# A nanobody against an Smr/MutS family protein

An exposed β-strand edge poses a double chemical problem. Its backbone amides and carbonyls need hydrogen-bond partners in the right geometry, while its nonpolar side chains favor shelter from water. Our target, an Smr/MutS family protein from Oscillospiraceae, presents such an edge, with charged residues around it.

Target sequence: MRFKREGPVAVVDLHGVYEREARMLLEGWLNQAPEEVQELRVIHGYQRGTVLRDMVREEFAHPRVAVVLPSLNPGETRLLLRNPGKEKRTGPQTHGKKRGR

Starting nanobody (VHH): QVQLVESGGGLVQAGGSLRLACIASGRIDSIEIMAWFRQAPGKEREFVAAIERIGDQTYYGESVKGRFTISRDNAKNTVYLQMNRLKPEDTAVYFCAASNKAIFRILKGLADGFWGQGTQVTVSS

Residues are numbered sequentially along each chain, with no antibody numbering scheme. All structures and binding outcomes here are computed, and none comes from an experiment.

The binder's CDR3 pairs with the backbone of target Ala66 and Val68, while its CDR2 lies against target Leu80 and Arg82. Each mutant is made from, and compared with, the baseline, meaning the best design so far.

## The strand edge and nearby loops

F104G removes the side chain of binder Phe104, whose backbone hydrogen-bonds to target Ala66 and Val68. We'd expect this mutant to bind far more weakly than the baseline. No reliable bound arrangement emerges. Glycine could make the same backbone bonds, but it buries little surface and probably leaves the loop too flexible to hold the pairing.

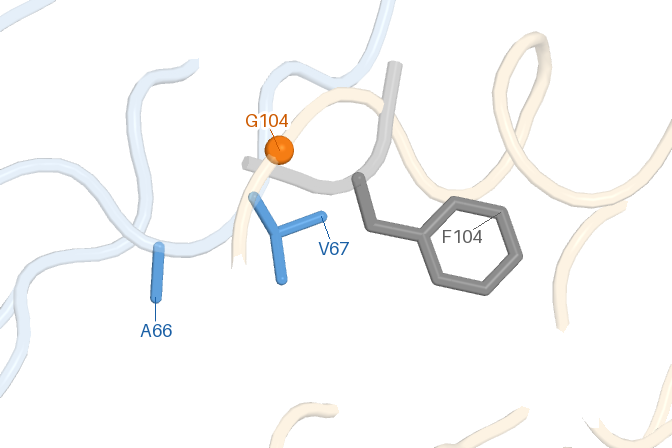
F104G beside target Ala66 and Val67, with the old side chain gray, the new one orange and target residues blue, as in all close-ups. Each close-up shows one of several predicted models, with close polar atoms joined by dashes; only those that persist from model to model count as bonds in the text.

L107S replaces a CDR3 leucine that only grazes target Arg57. The predicted effect on binding is favorable, and L107S enters the baseline. Serine just brushes target Glu58, while neighboring binder Ile106 gains contact with target Pro70. A small polar residue may suit this charged helix better and let the loop settle.

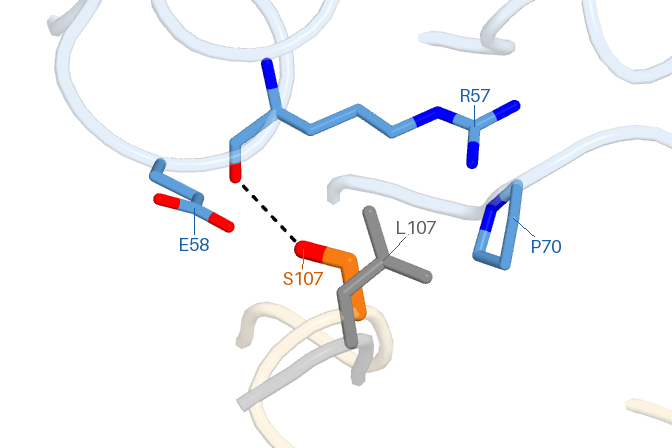
L107S with target Arg57, Glu58 and Pro70.

G55Q/D56E alters CDR2 residues that both lie at the fringe of target Lys86. In the prediction, the pair neither helps nor hurts binding, so the baseline stands. Gln55 rests against Lys86 and hydrogen-bonds to its backbone, while Glu56 finds no lasting partner. Binder Glu62 gains a salt bridge to target Arg78, but binder Glu52 loses one to target Lys88. These changes may cancel.

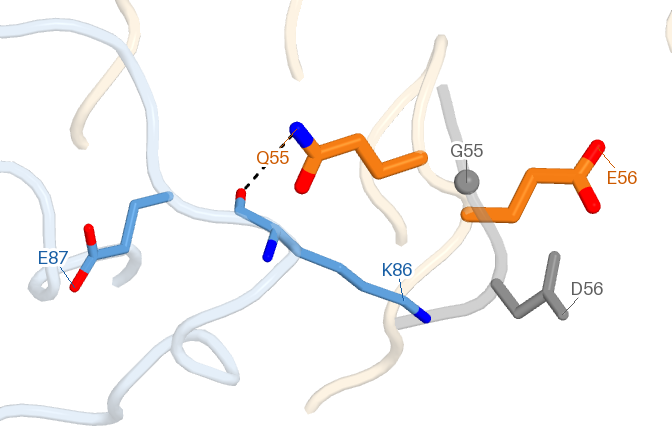
G55Q/D56E with target Lys86 and Glu87.

F104L puts an aliphatic side chain on the binder residue paired with target Ala66 and Val68. With this substitution the modelled complex strengthens, and Leu104 is carried forward. The backbone bonds persist, and leucine now nestles against target Val67, as do binder Phe47 and Ile106. The smaller side chain plausibly lets this hydrophobic cluster close up.

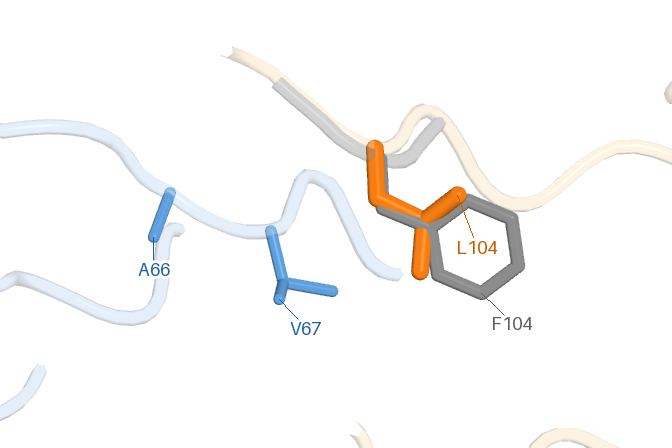
F104L with target Ala66 and Val67.

L104H exchanges that leucine, with its backbone pairing and its contact with target Val67, for an imidazole. The mutant is predicted to bind much less strongly than the baseline. The pairing survives but the Val67 contact goes, and binder Glu62 sits near the like-charged target Glu39. A polar ring is probably costly to desolvate beside these nonpolar residues.

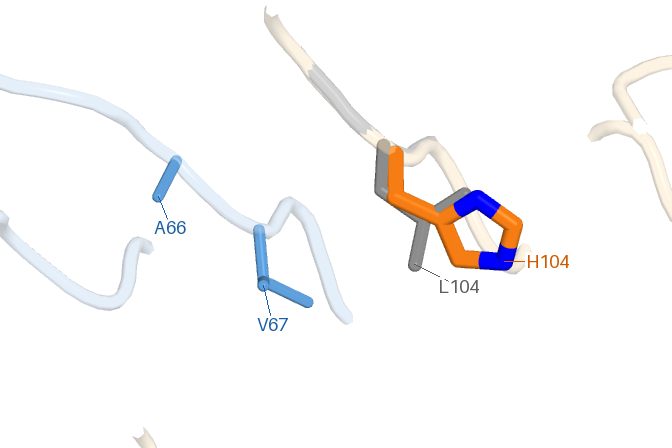
L104H with target Ala66 and Val67.

## CDR2 on the face of the sheet

Y59T shortens binder Tyr59, which lies across target Ala66, Val67, Leu80 and Arg82. The computed association is far weaker than in the baseline. Threonine only skims target Ala66, Leu81 and Arg82. Binder Glu62 also loses its bridge to target Arg78, and binder Ile106 leaves target Val67. A short, branched side chain apparently cannot span this patch.

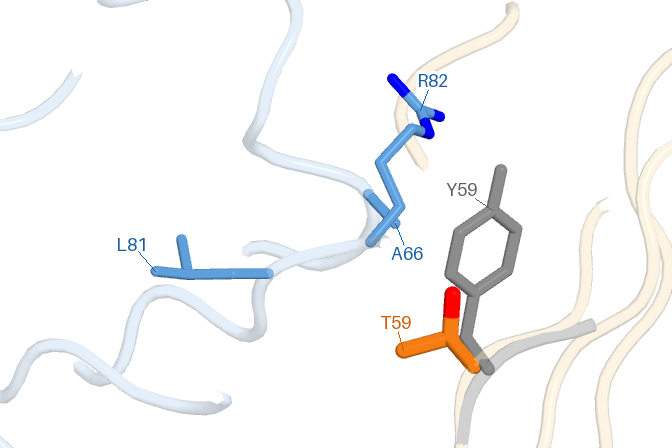
Y59T with target Ala66, Leu81 and Arg82, the old binder superposed on the new pose.

E52Q/Y59G neutralizes binder Glu52, which forms a salt bridge with target Arg82, and strips the same tyrosine from its patch. For this mutant we'd expect a large loss of binding. Gln52 still leans on Arg82 without the charge pairing, Gly59 scarcely reaches target Leu80, and binder Phe47 leaves target Val67. Either substitution could be responsible, and the pair cannot separate them.

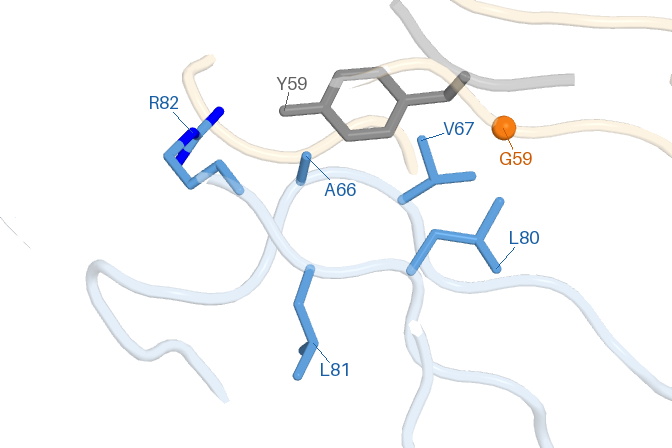
Y59G with target Ala66, Val67, Leu80, Leu81 and Arg82.

Y59Q/I106T changes that tyrosine together with binder Ile106, which touches target Val67, Leu69 and Pro70 and pairs with the Val68 backbone. The prediction shows essentially no effect, and neither substitution is kept. Gln59 retains target Leu80, which binder Phe47 now also touches. Thr106 keeps the pairing and the Leu69 contact and adds a hydrogen bond to the Val68 backbone. Glutamine's length may suffice, or the new bond may offset lost packing.

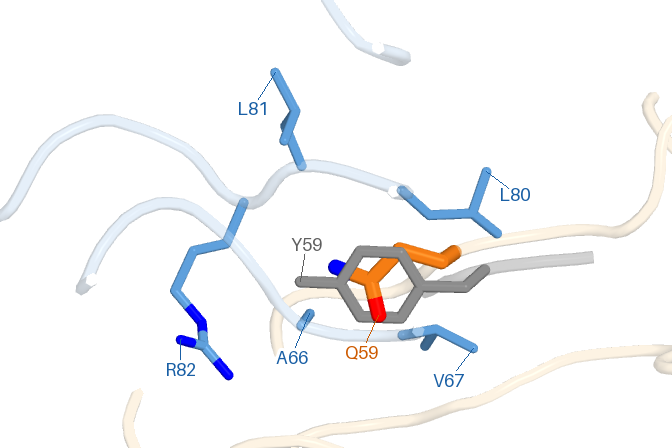
Y59Q with target Ala66, Val67, Leu80, Leu81 and Arg82.

## CDR1 and the neighboring CDR3

E32Q removes the charge from binder Glu32, the CDR1 partner in a salt bridge with target Lys88. Predicted binding is neither helped nor harmed, and the baseline stays. Glutamine makes no persistent target contact. The bridge seems to be worth little, as is common for ion pairs exposed to water.

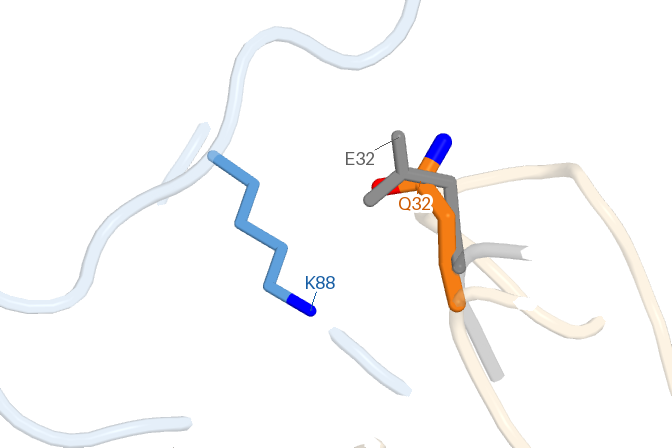
E32Q with target Lys88.

A102V/L104F enlarges binder Ala102, which touches target Lys88 and hydrogen-bonds through its backbone to target Arg82. It also returns phenylalanine to binder position 104, where leucine meets target Val67. The modelled complex weakens. Val102 keeps alanine's contacts and adds target Thr90, but binder residues 104 and 106 both lose Val67. The earlier comparison of leucine with phenylalanine points to L104F, although valine's own effect is unknown.

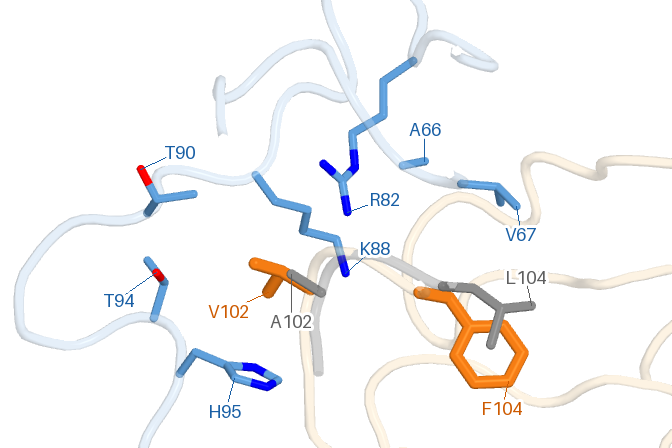
A102V/L104F with target Ala66, Val67, Arg82, Lys88 and Thr90.

L104E places a carboxylate where binder Leu104 pairs with the strand and touches target Val67. This mutant is expected to bind far less strongly than the baseline. The backbone bonds remain, but neither Glu104 nor binder Phe47 packs against Val67. The likely cost is holding a charge beside nonpolar surface with no countercharge.

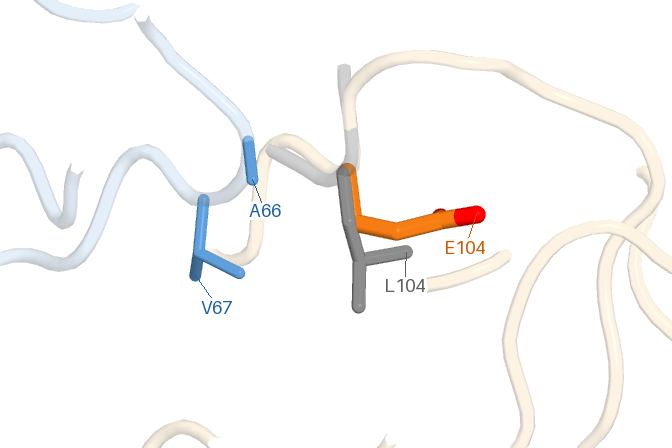
L104E with target Ala66 and Val67.

## The Arg82 region and the far end of CDR3

G55T/Y59H replaces binder Gly55, which has no stable target contact, and Tyr59, which covers target Ala66, Val67, Leu80 and Arg82. The predicted association is stronger, and both substitutions join the baseline. Histidine covers the same residues and threonine stays clear of the target, while binder Ile106 loses target Val67. The contacts do not explain the gain, and neither substitution can be credited alone.

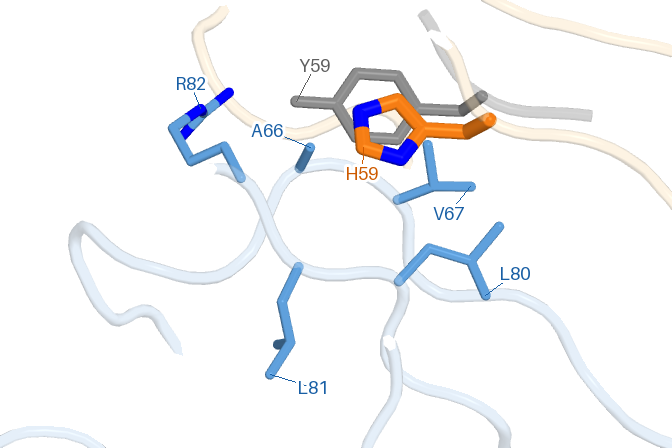
Y59H with target Ala66, Val67, Leu80, Leu81 and Arg82.

E52Q/I103T alters binder Glu52, which rests on target Arg82 in a salt bridge, and Ile103, which packs against target Ala61 and Val65. We'd expect binding to fall far below the baseline's. Gln52 holds Arg82 through a neutral hydrogen bond, and Thr103 trades its packing for a hydrogen bond to the Val65 backbone. These bonds probably cannot repay the lost ion pair and hydrophobic contact, though each substitution's share is unknown.

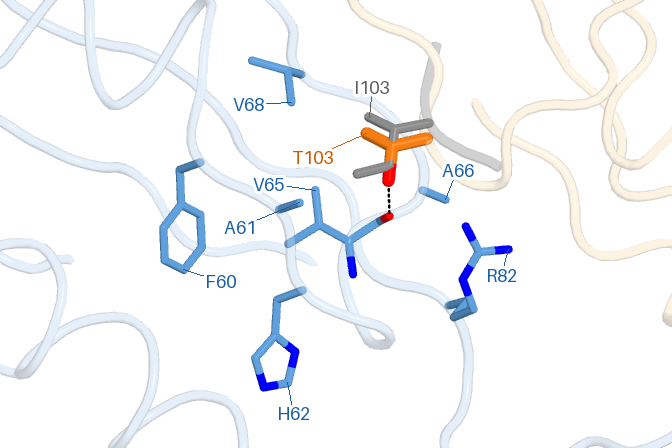
I103T with target Phe60, Ala61, His62 and Val65.

L110K introduces a charge at binder Leu110, a CDR3 residue with no regular target contact. The computed effect is unfavorable. Lysine does not engage the target either, yet binder His59 loses target Leu80. The cause is presumably indirect, perhaps because leucine helps support the loop within the nanobody.

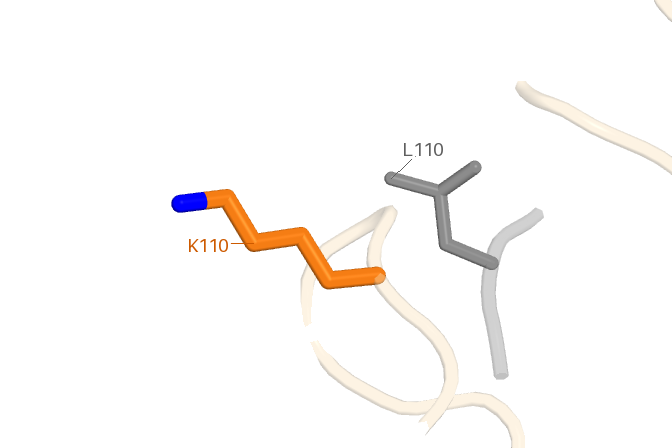
L110K, with no target residue near enough to draw.

E52D keeps the charge of binder Glu52, the partner of target Arg82, but shortens it by a methylene. The substitution greatly hurts predicted binding. Aspartate hardly reaches Arg82. Binder His59 leaves target Ala66 and Val67 and hydrogen-bonds to the Leu81 backbone, while binder Glu62 loses target Arg78. Charge alone appears insufficient: the carboxylate also needs glutamate's reach.

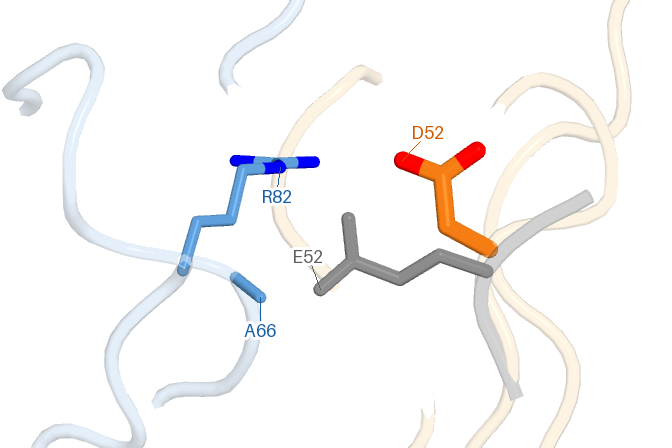
E52D with target Ala66 and Arg82.

## The strand edge and its flanks

I33M/A102W changes binder Ile33, in slight contact with target Ala66 and Arg82, and Ala102, whose backbone bonds to Arg82. The modelled complex holds about as well as before, so the baseline is retained. Methionine remains marginal, while tryptophan keeps the backbone bond and reaches target His62 and Pro63. There seems to be room for bulk here, but the added contact brings no net benefit in this pair.

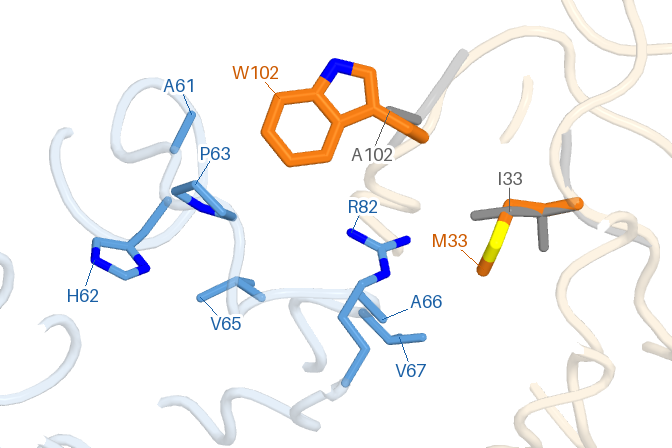
I33M/A102W with target His62, Pro63, Ala66 and Arg82, the old binder superposed on the new pose.

G109P constrains binder Gly109, a CDR3 residue without a consistent target contact. The mutant is predicted to bind less strongly than the baseline. Proline likewise stays off the target, and binder Lys108 gains contact with target Glu58. The contacts do not account for the loss, but proline may exclude a backbone conformation the loop prefers.

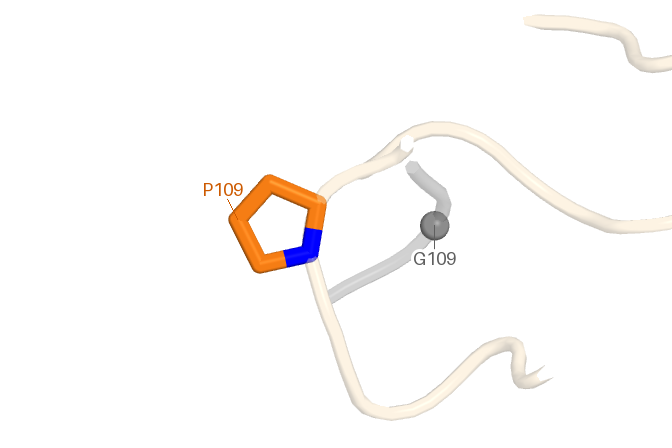
G109P, with the old binder superposed on the new pose and no target residue close enough to draw.

L104Y puts a phenol on binder Leu104, whose steady contacts in this baseline are the backbone bonds to target Ala66 and Val68. The computed association is much weaker than the baseline's. Tyrosine keeps those bonds and even packs against target Val67, so touching Val67 is not enough. Its bulk and polar hydroxyl may both fit this position poorly.

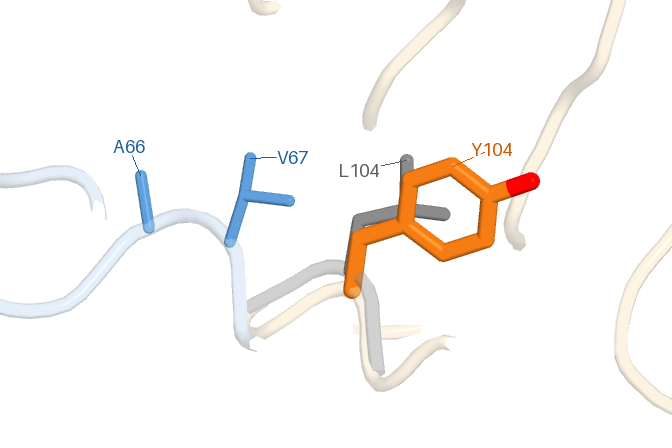
L104Y with target Ala66 and Val67.

## The interface as a whole

The best design carries G55T/Y59H/F104L/L107S. It is predicted to bind far better than the starting nanobody, and its interface is modelled with confidence.

Final sequence: QVQLVESGGGLVQAGGSLRLACIASGRIDSIEIMAWFRQAPGKEREFVAAIERITDQTHYGESVKGRFTISRDNAKNTVYLQMNRLKPEDTAVYFCAASNKAILRISKGLADGFWGQGTQVTVSS

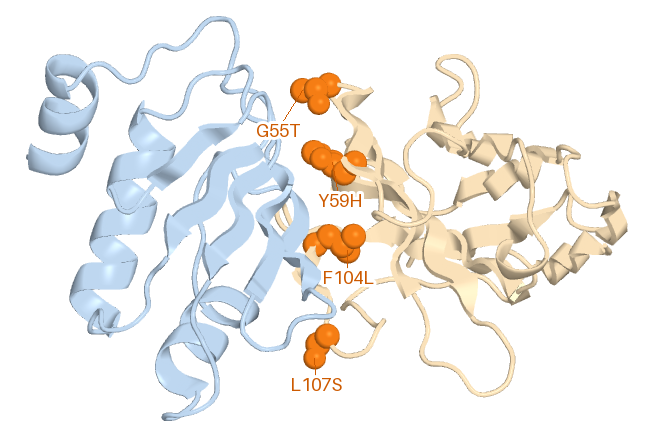
The final complex, with the target pale blue, the binder pale orange and side chains that differ from the start shown as orange spheres.

The predictions favor a CDR3 that pairs with target Ala66 and Val68 through the backbones of binder residues 104 and 106. Position 104 does best with a medium-sized nonpolar side chain: leucine surpasses phenylalanine, while glycine, histidine, glutamate and tyrosine fare very poorly. Alongside it, binder Ile103 covers target Ala61 and Val65, and binder Arg105 bonds to the backbone of target Arg57 and Phe60, though neither is tested alone. The same caution applies to the framework, where binder Phe47 covers target Val67, Leu69 and Leu80, and binder Glu62 pairs with target Arg41 and Arg78.

In CDR2, the predictions favor glutamate at 52, long enough to pair with target Arg82, and a side chain at 59 that reaches across to target Leu80. Tyrosine serves there, as do histidine and glutamine with their accompanying substitutions. Serine is preferred to leucine at binder position 107, while extra contacts with the target's Lys86 loop or His62 show no net benefit. The changes to avoid are shortening binder residues 52 or 59, placing polar groups at 104, and introducing proline at 109 or lysine at 110, even though those last positions lie off the target.